# Designing a minibinder for an HTH marR-type domain-containing protein from Thermoactinomyces

Target sequence: MIRDDQMDNLIGLFHQIMALCHLLLREELKKHHLTFSHALVLHFLNVKGASPLVEISKHLDIPLSSLSGMIGRLEEMGMVLRKRDQKDRRIVQIRLTDKSREMIDELSDSQRNKIYAHVKRLNLSSEEMERFIENMQRFIEGVHENRLEKGGTKH

Starting binder sequence: RKSIFFDLSVIFAYLDRAIKKGDKELAEKVKDLFEDLIKDNDDDSDLSAFLSSIFSFIEAFFDKDEEKKKKKK

Backbone model:
């Protein structure tokens, strides 16, 4: 029997997990002299690929003046570069450098290792960990099936 | 994908900020980034299914939080 306060605790734990990821990312970004806004731009380019400044500004909801400054600083650090589109030279694309891709992979590995170290400190038994994983998977699968019924196909 | 912990950490950091500030527009923009991450990994069916499950959980979380705020008025 699930109580309302137990559901509120679960929601709060999810917030705490996101806050933990936030804290750990802050520590990694400081090592590389990057802000969260820099990380958001790098993430966007990492996932979407080379993009015009206007597209980055619209998608991330960052004013062009602020974004232009961020791109300039990232360019000074060797993290991005500007390249004219070969098909329409009026368009200037912002793209990741090899240096930034390597740094992103290093940050990802460091973040993963910090999370694993924290999980290992819990000293959970294999049975405790398996039960936790099973319960989380069952919850996620139920939510996922509901989304497939409502909107997993295009209307 | 080698960068998945970076990408997820960025998304979760901004979702945390959006929730703490009640910034619904920021939350929607970050959800769009999460959808893009899922599409970027759809050639790995196990990873794509895992990311889609996390995304569905996040959507359900926000829907319940919105309903609770409206009822507390």
């Amino acid at each position: 029997m699930i109580r309302d306060d137990q559901m509120d605790n679960l929601i709060g734990l999810f917030h705490q997990i996101m806050a933990l990821c936030h804290l750990l990312l802050r520590e990694e970004l400081k090592k590389h002299h990057l802000t969260f806004s820099h990380a958001l731009v790098l993430h966007f380019l990492n996932v979407k690929g080379a993009s015009p400044l206007v597209e980055i500004s619209k998608h991330l909801d960052i004013p062009l003046s602020s974004l232009s400054g961020m791109i300039g600083r990232l360019e000074e650090m060797g993290m991005v570069l500007r390249k004219r589109d070969q098909k329409d030279r009026r368009i200037v694309q912002i793209r990741l450098t090899d240096k930034s891709r390597e740094m992103i992979d290093e940050l990802s590995d460091s973040q993963r290792n910090k999370i694993y170290a924290h999980v290992k400190r819990l000293n959970l038994s294999s049975e405790e960990m398996e039960r936790f994983i099973e319960n989380m998977q069952r919850f996620i699968e139920g939510v996922h099936e509901n989304r497939l019924e409502k909107g997993g196909t295009k209307h | 994908r080698k960068s998945i912990f970076f990408d997820l950490s960025v998304i979760f950091a901004y979702l945390d900020r959006a929730i703490k500030k009640g910034d619904k527009e920021l939350a929607e923009k970050v959800k769009d980034l999460f959808e893009d991450l899922i599409k970027d990994n759809d050639d790995d069916s196990d990873l794509s299914a895992f990311l889609s499950s996390i995304f569905s959980f996040i959507e359900a979380f926000f829907d319940k939080d919105e309903e609770k705020k409206k009822k507390k008025k």

Every structure and every effect on binding described here is a computed prediction, and none has been measured.

## 1. D7I+E59R

Q: How does D7I+E59R compare with the starting binder, the first parent sequence?

A: The mutant ranks far lower and is dropped. Binder Asp7, in helix 1, hydrogen-bonds to target His43 and Asn46, which an isoleucine side chain cannot do. Binder Glu59, in helix 3, only grazes target Arg147, but arginine there could repel it. No reliable complex emerges, so both explanations remain inferences.

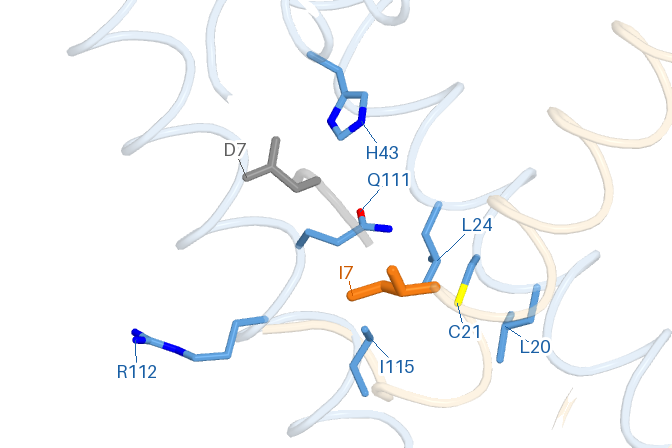
D7I, overlaid on the parent's pose, with the old side chain gray, the new one orange and target residues, including His43, Gln111 and Arg112, blue. The close-ups each come from a single predicted structure, whose polar contacts are dashed; some don't hold up in repeat predictions, and the text doesn't count them.

## 2. R1S+L33V

Q: What follows from shortening two side chains with R1S+L33V?

A: Predicted affinity falls sharply, and the parent sequence stays. In the parent, binder Arg1 hydrogen-bonds to the backbone of target Asn46, and Leu33 in helix 2 rests against target His43. The shorter residues may not reach these partners, but the mutant's placement is too uncertain to tell.

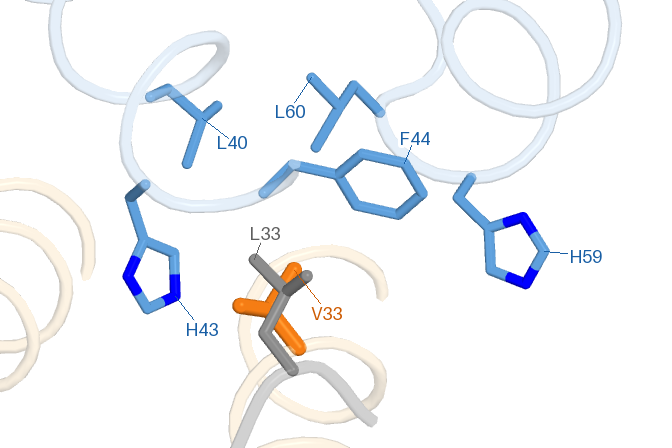
L33V with target Leu40, His43, Phe44, His59 and Leu60.

## 3. D16M+S53L

Q: What do the hydrophobic replacements D16M+S53L do?

A: They are predicted to weaken binding and are not kept. Binder Met16 retains the contact Asp16 makes with target Met18 and Ala19 and adds His15, but gives up the hydrogen bond to His22. Binder Leu53 gains contact with target Phe139 and Ile140. Meanwhile, binder Tyr14 loses its hydrogen bonds to the target backbone. The polar losses may outweigh the added hydrophobic contact.

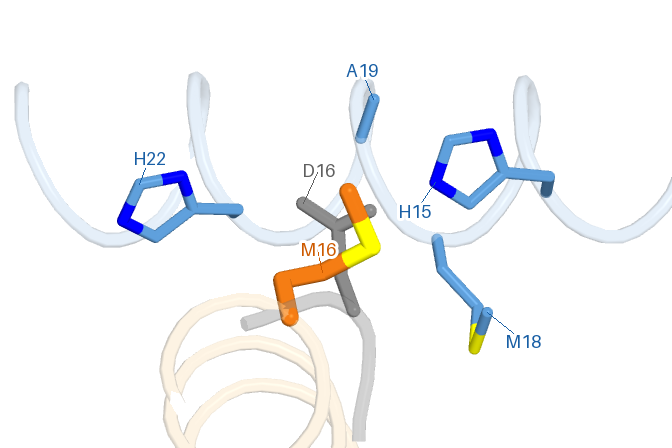
D16M with target His15, Met18, Ala19 and His22.

## 4. D16Y+E25K

Q: How does D16Y+E25K fare?

A: This mutant ranks higher and becomes the parent sequence. Binder Tyr16 lies against target Met18, Ala19 and His22, trading the aspartate's hydrogen bond for the broad surface of a ring. In helix 2, binder Glu25 sits near the like-charged target Asp61, whereas Lys25 forms a salt bridge with it. Either the ring or the charge reversal could account for the gain.

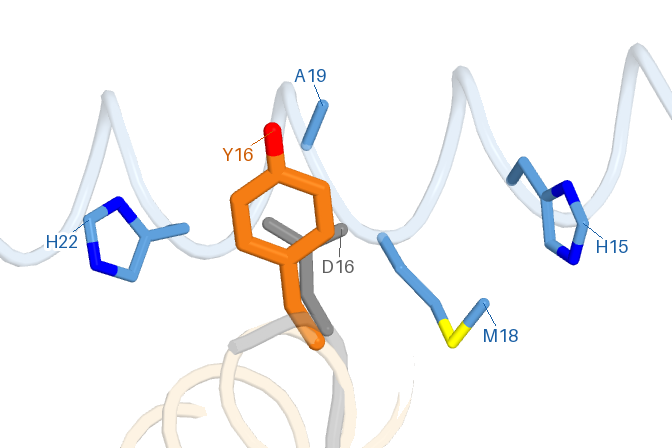
D16Y with target His15, Met18, Ala19 and His22.

## 5. Y14T+S56N

Q: What is the effect of Y14T+S56N on the new parent sequence?

A: The result is a predicted loss, so neither replacement is kept. Binder Tyr14 covers target Phe36 and Leu40 and hydrogen-bonds to the backbone of Phe36 and Ser37. The much shorter threonine only skims this patch. In helix 3, binder Asn56 lacks the hydrogen bond that Ser56 makes to target His144. Both losses may contribute.

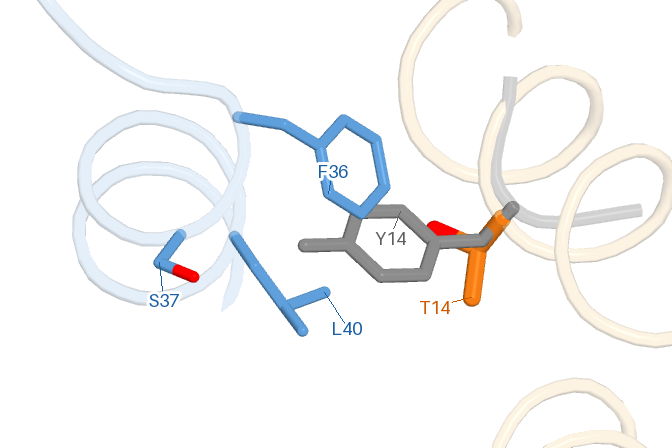
Y14T with target Phe36, Ser37 and Leu40.

## 6. F57W+E59M

Q: Where does the helix 3 mutant F57W+E59M rank?

A: It ranks lower, and the parent sequence stands. Binder Phe57 touches target Phe14 and Phe139, while the bulkier tryptophan keeps only Phe139. Binder Glu59 forms a salt bridge with target Arg147 in this parent, and neutral methionine finds no lasting partner. Binder Phe61 also loses target His15, hinting that the helix sits less snugly.

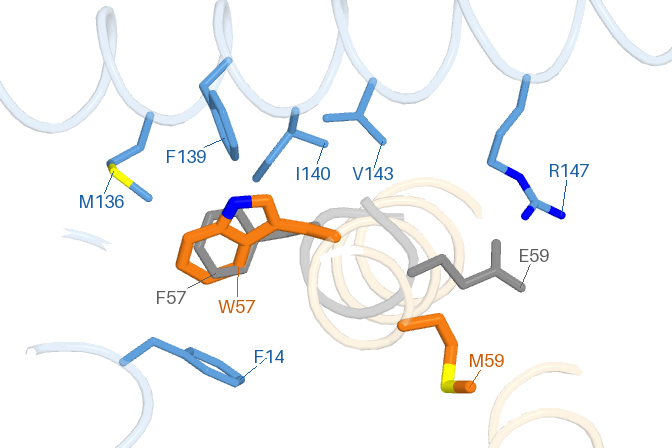
F57W+E59M with target Phe14, Met136, Phe139, Ile140, Val143 and Arg147.

## 7. F6D+F57A

Q: What happens when F6D+F57A removes two aromatic rings?

A: There is a large predicted loss, and the mutant is discarded. Binder Phe6 nestles among target His43, Ile104, Leu107 and Ser108, a partly hydrophobic site where burying a charge would probably be costly. Alanine also removes the ring that binder Phe57 sets against target Phe14 and Phe139. The mutant has no dependable modelled position from which to judge the two effects.

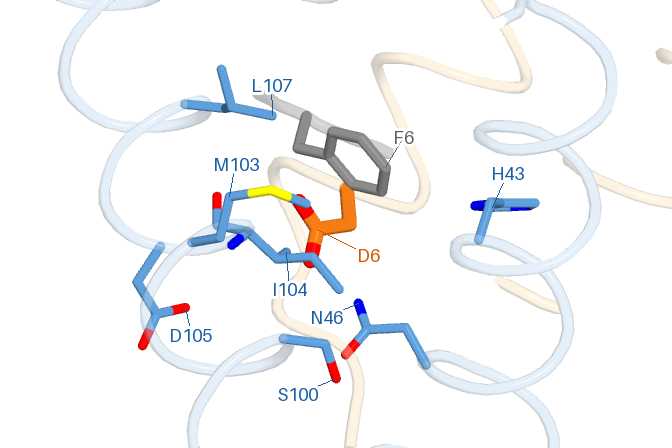
F6D, overlaid on the parent's pose, with target residues including His43, Ile104 and Leu107.

## 8. R1S+L37Y

Q: What does R1S do when paired with L37Y?

A: Predicted affinity falls, and the parent sequence is retained. Binder Ser1 lacks the arginine's hydrogen bond to target Asn46. Binder Tyr37 meets target Val47 more fully than leucine does, but elsewhere binder Lys25 loses its salt bridge to target Asp61, and binder Lys29 its hydrogen bond to the backbone of target Leu60. The larger ring may nudge helix 2, although R1S is an equally possible cause.

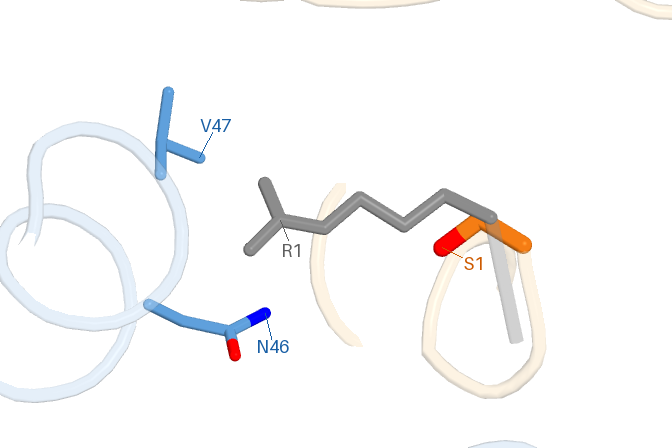
R1S with target Asn46 and Val47.

## 9. K2W+F61L

Q: How does the binder respond to K2W+F61L?

A: The pair is predicted to weaken binding greatly and is dropped. Binder Trp2 leaves the lysine's partners, target Asp105 and Ser108, for a patch including Leu42, Leu96 and Ile104. Nearby, binder Arg1, Ser3 and Phe5 lose hydrogen bonds to the target, which suggests a displaced N-terminus. Binder Leu61 also fails to hold target Ile11, Phe14 and His15 as Phe61 does.

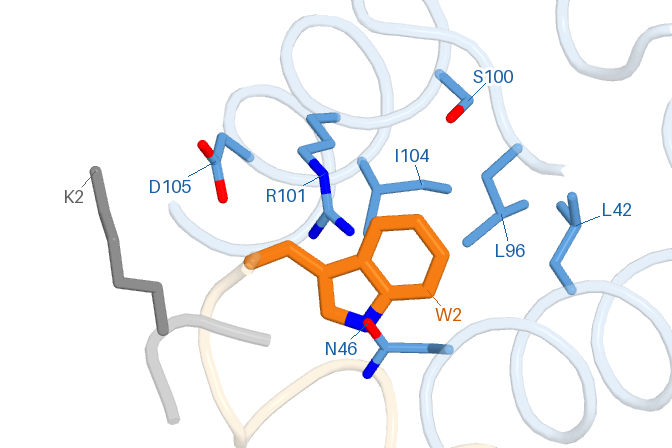
K2W with target Leu42, Asn46, Leu96, Ser100, Arg101, Ile104 and Asp105.

## 10. D36P+E59D

Q: What does D36P+E59D do to the ranking?

A: The mutant ranks much lower and is set aside. Proline removes the salt bridge between binder Asp36 and target Lys48, only brushes target His59, and may distort helix 2. Binder Asp59 keeps the glutamate's charge but loses the salt bridge to target Arg147, presumably because it is shorter.

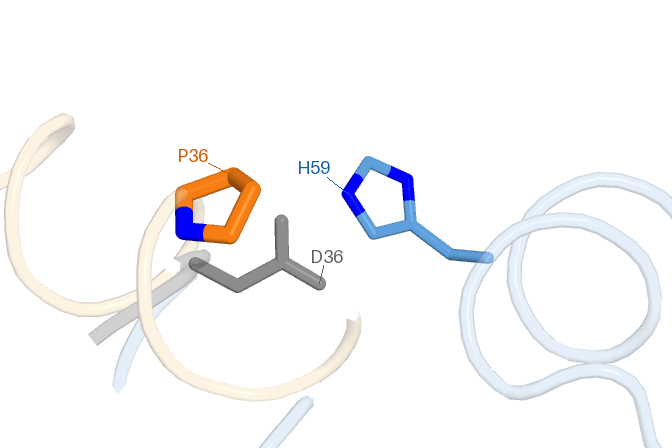
D36P, with the parent overlaid on the mutant's pose, beside target His59.

## 11. Y14K+Y16W

Q: What comes of replacing both helix 1 tyrosines with Y14K+Y16W?

A: Predicted affinity falls steeply, and both tyrosines stay. No credible bound arrangement is found. Binder Lys14 would offer a flexible, charged chain where a ring covers target Phe36 and Leu40. Binder Trp16 is still aromatic but may be too large beside target Met18, Ala19 and His22. Either replacement could be responsible.

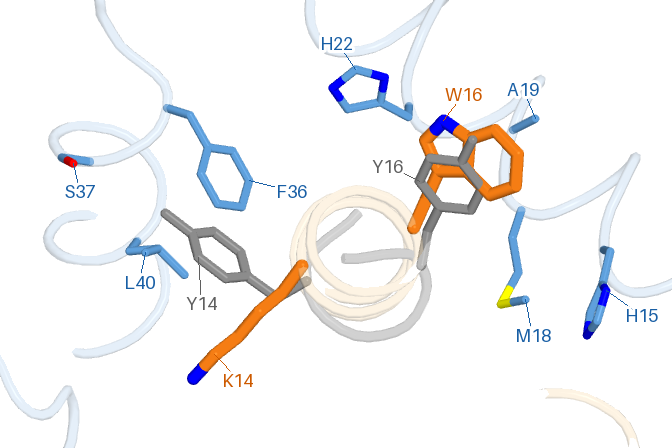
Y14K+Y16W with target His15, Met18, Ala19, His22, Phe36, Ser37 and Leu40.

## 12. S3A+D36A

Q: How does the double alanine mutant S3A+D36A compare?

A: It shows a large predicted loss and is not carried forward. Binder Ala3 touches target Ile104 but lacks the hydroxyl with which Ser3 hydrogen-bonds to target Asn46. Binder Ala36 cannot form the salt bridge to target Lys48. Since alanine suits helices, the lost polar interactions are a likelier explanation than a disturbed fold.

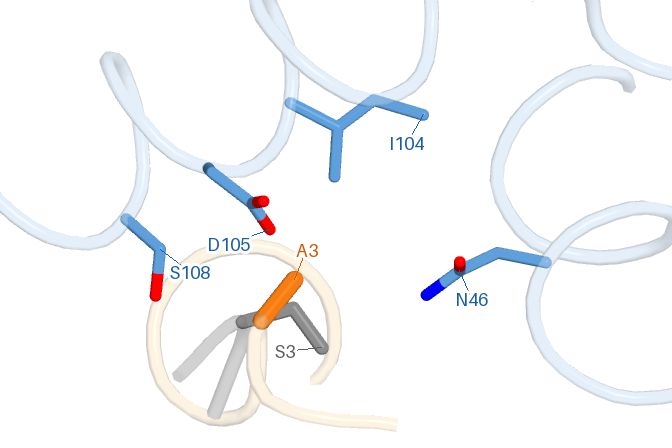
S3A with target Asn46, Ile104, Asp105 and Ser108.

## 13. D36K+F61R

Q: What is the effect of adding positive charge with D36K+F61R?

A: The mutant ranks far below the parent sequence, which stays. Binder Lys36 lies against target His59 and no longer pairs with Lys48, whose charge it now shares. Binder Arg61 keeps only a faint contact with target Ile11, abandoning Phe14 and His15. A new salt bridge from binder Lys2 to target Asp105 apparently cannot compensate.

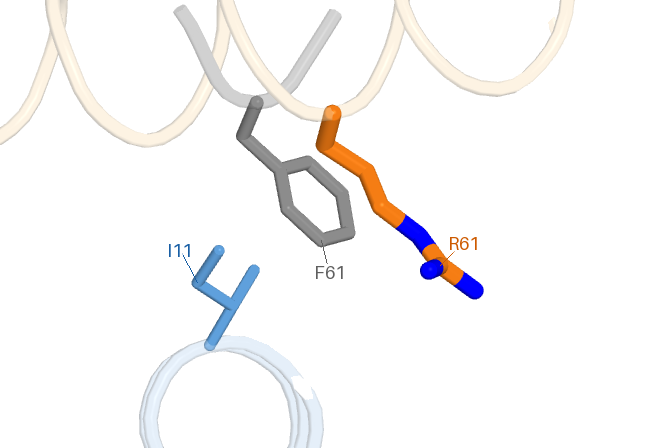
F61R, with the parent overlaid on the mutant's pose, beside target Ile11.

## 14. K29V+D40K

Q: How does the helix 2 mutant K29V+D40K fare?

A: It is predicted to strengthen binding and becomes the parent sequence. Binder Val29 gives up the lysine's hydrogen bond to target Leu60 but stays against that residue, which binder Leu33 now also reaches. Binder Lys40 keeps the contact with target Val47 and adds a hydrogen bond to the backbone of Asn46. Better hydrophobic contact or the new bond may explain the gain. It comes although binder Arg1 loses its hydrogen bond and Lys25 its salt bridge, so neither seems essential.

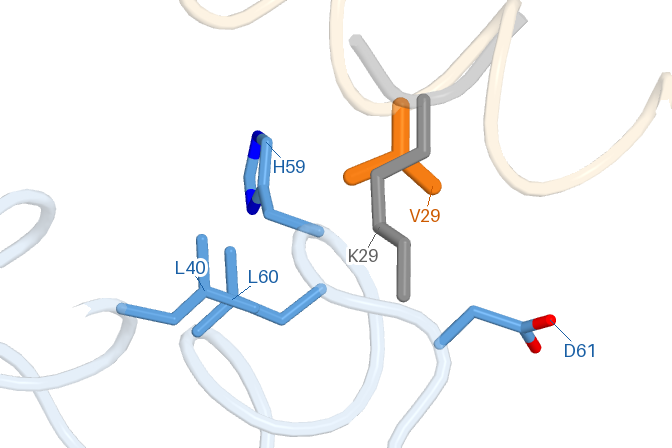
K29V with target Leu40, His59, Leu60 and Asp61.

## 15. K40A+F57I

Q: What does K40A+F57I do to this parent sequence?

A: Predicted affinity is essentially unchanged, and the parent is kept. Binder Ala40 loses the hydrogen bond to target Asn46 and hardly reaches Val47. Binder Ile57 has no persistent contact, whereas Phe57 in this parent meets target Phe14, Met136 and Ile140. The contacts do not explain why this costs so little, but the result suggests that neither Lys40 nor Phe57 is indispensable.

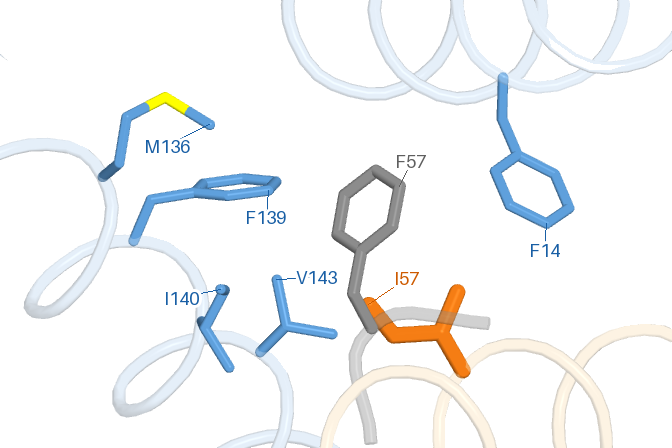
F57I with target Phe14, Met136, Phe139, Ile140 and Val143.

## 16. F5Y+Y14D

Q: Where does F5Y+Y14D rank?

A: It ranks lower and is not adopted. Binder Tyr5 preserves the phenylalanine's contacts with target Ser108, Arg112 and Ile115, losing Tyr116. Binder Asp14, like threonine earlier, scarcely reaches target Phe36 and Leu40 and makes no hydrogen bond to the target backbone. That larger local loss points to Y14D, though its effect is not isolated.

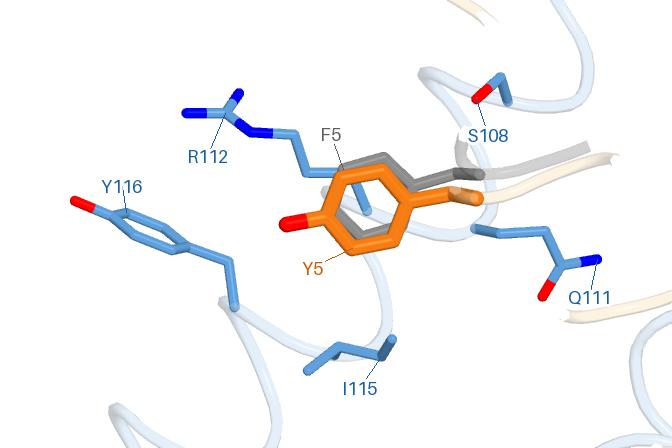
F5Y with target Ser108, Gln111, Arg112, Ile115 and Tyr116.

## The final design

The best design carries D16Y+E25K+K29V+D40K. It ranks far higher than the starting binder, and its interface is predicted with confidence.

Final binder sequence: RKSIFFDLSVIFAYLYRAIKKGDKKLAEVVKDLFEDLIKKNDDDSDLSAFLSSIFSFIEAFFDKDEEKKKKKK

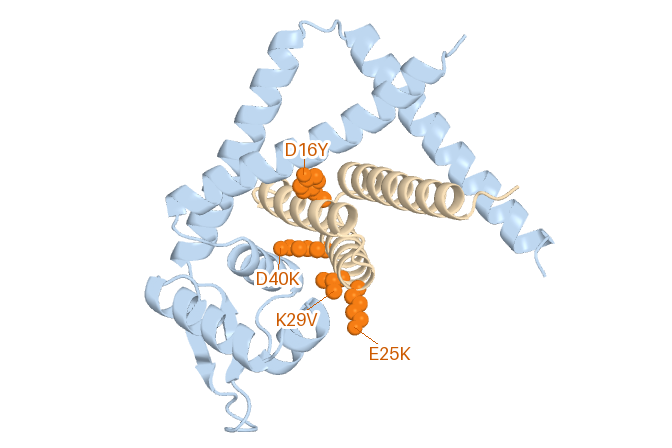
The final complex, with the target pale blue, the binder pale orange and side chains that differ from the start as orange spheres.

## What this target wants from a binder

Because replacements come in pairs, each preference is an inference. The predictions favor an aromatic face on binder helix 1: Phe5 against target Arg112 and Ile115, Phe6 against Ile104 and Leu107, Tyr14 over Phe36 and Leu40, and Tyr16 beside Met18 and His22. Binder Ser3 and Asp7 supply hydrogen bonds to target Asn46, and Asp7 to His43 as well.

On helix 2, they favor an acidic binder residue 36 opposite target Lys48, and hydrophobic residues at 29 and 33 against target Leu60. Lysine at binder position 25 avoids a like-charge encounter with target Asp61. On helix 3, they favor Phe61 against target Phe14 and His15, with acidic binder residues, Glu59 and Asp63, near target Arg147. Binder positions 40 and 57 appear more forgiving.

The predictions argue against putting small or charged side chains in place of the binder's rings at 6, 14 and 61, and against removing the negative charge at 36. They also discourage adding bulk for its own sake: every tryptophan mutant ranks lower, and new hydrophobic contacts tend not to pay when established hydrogen bonds are lost with them.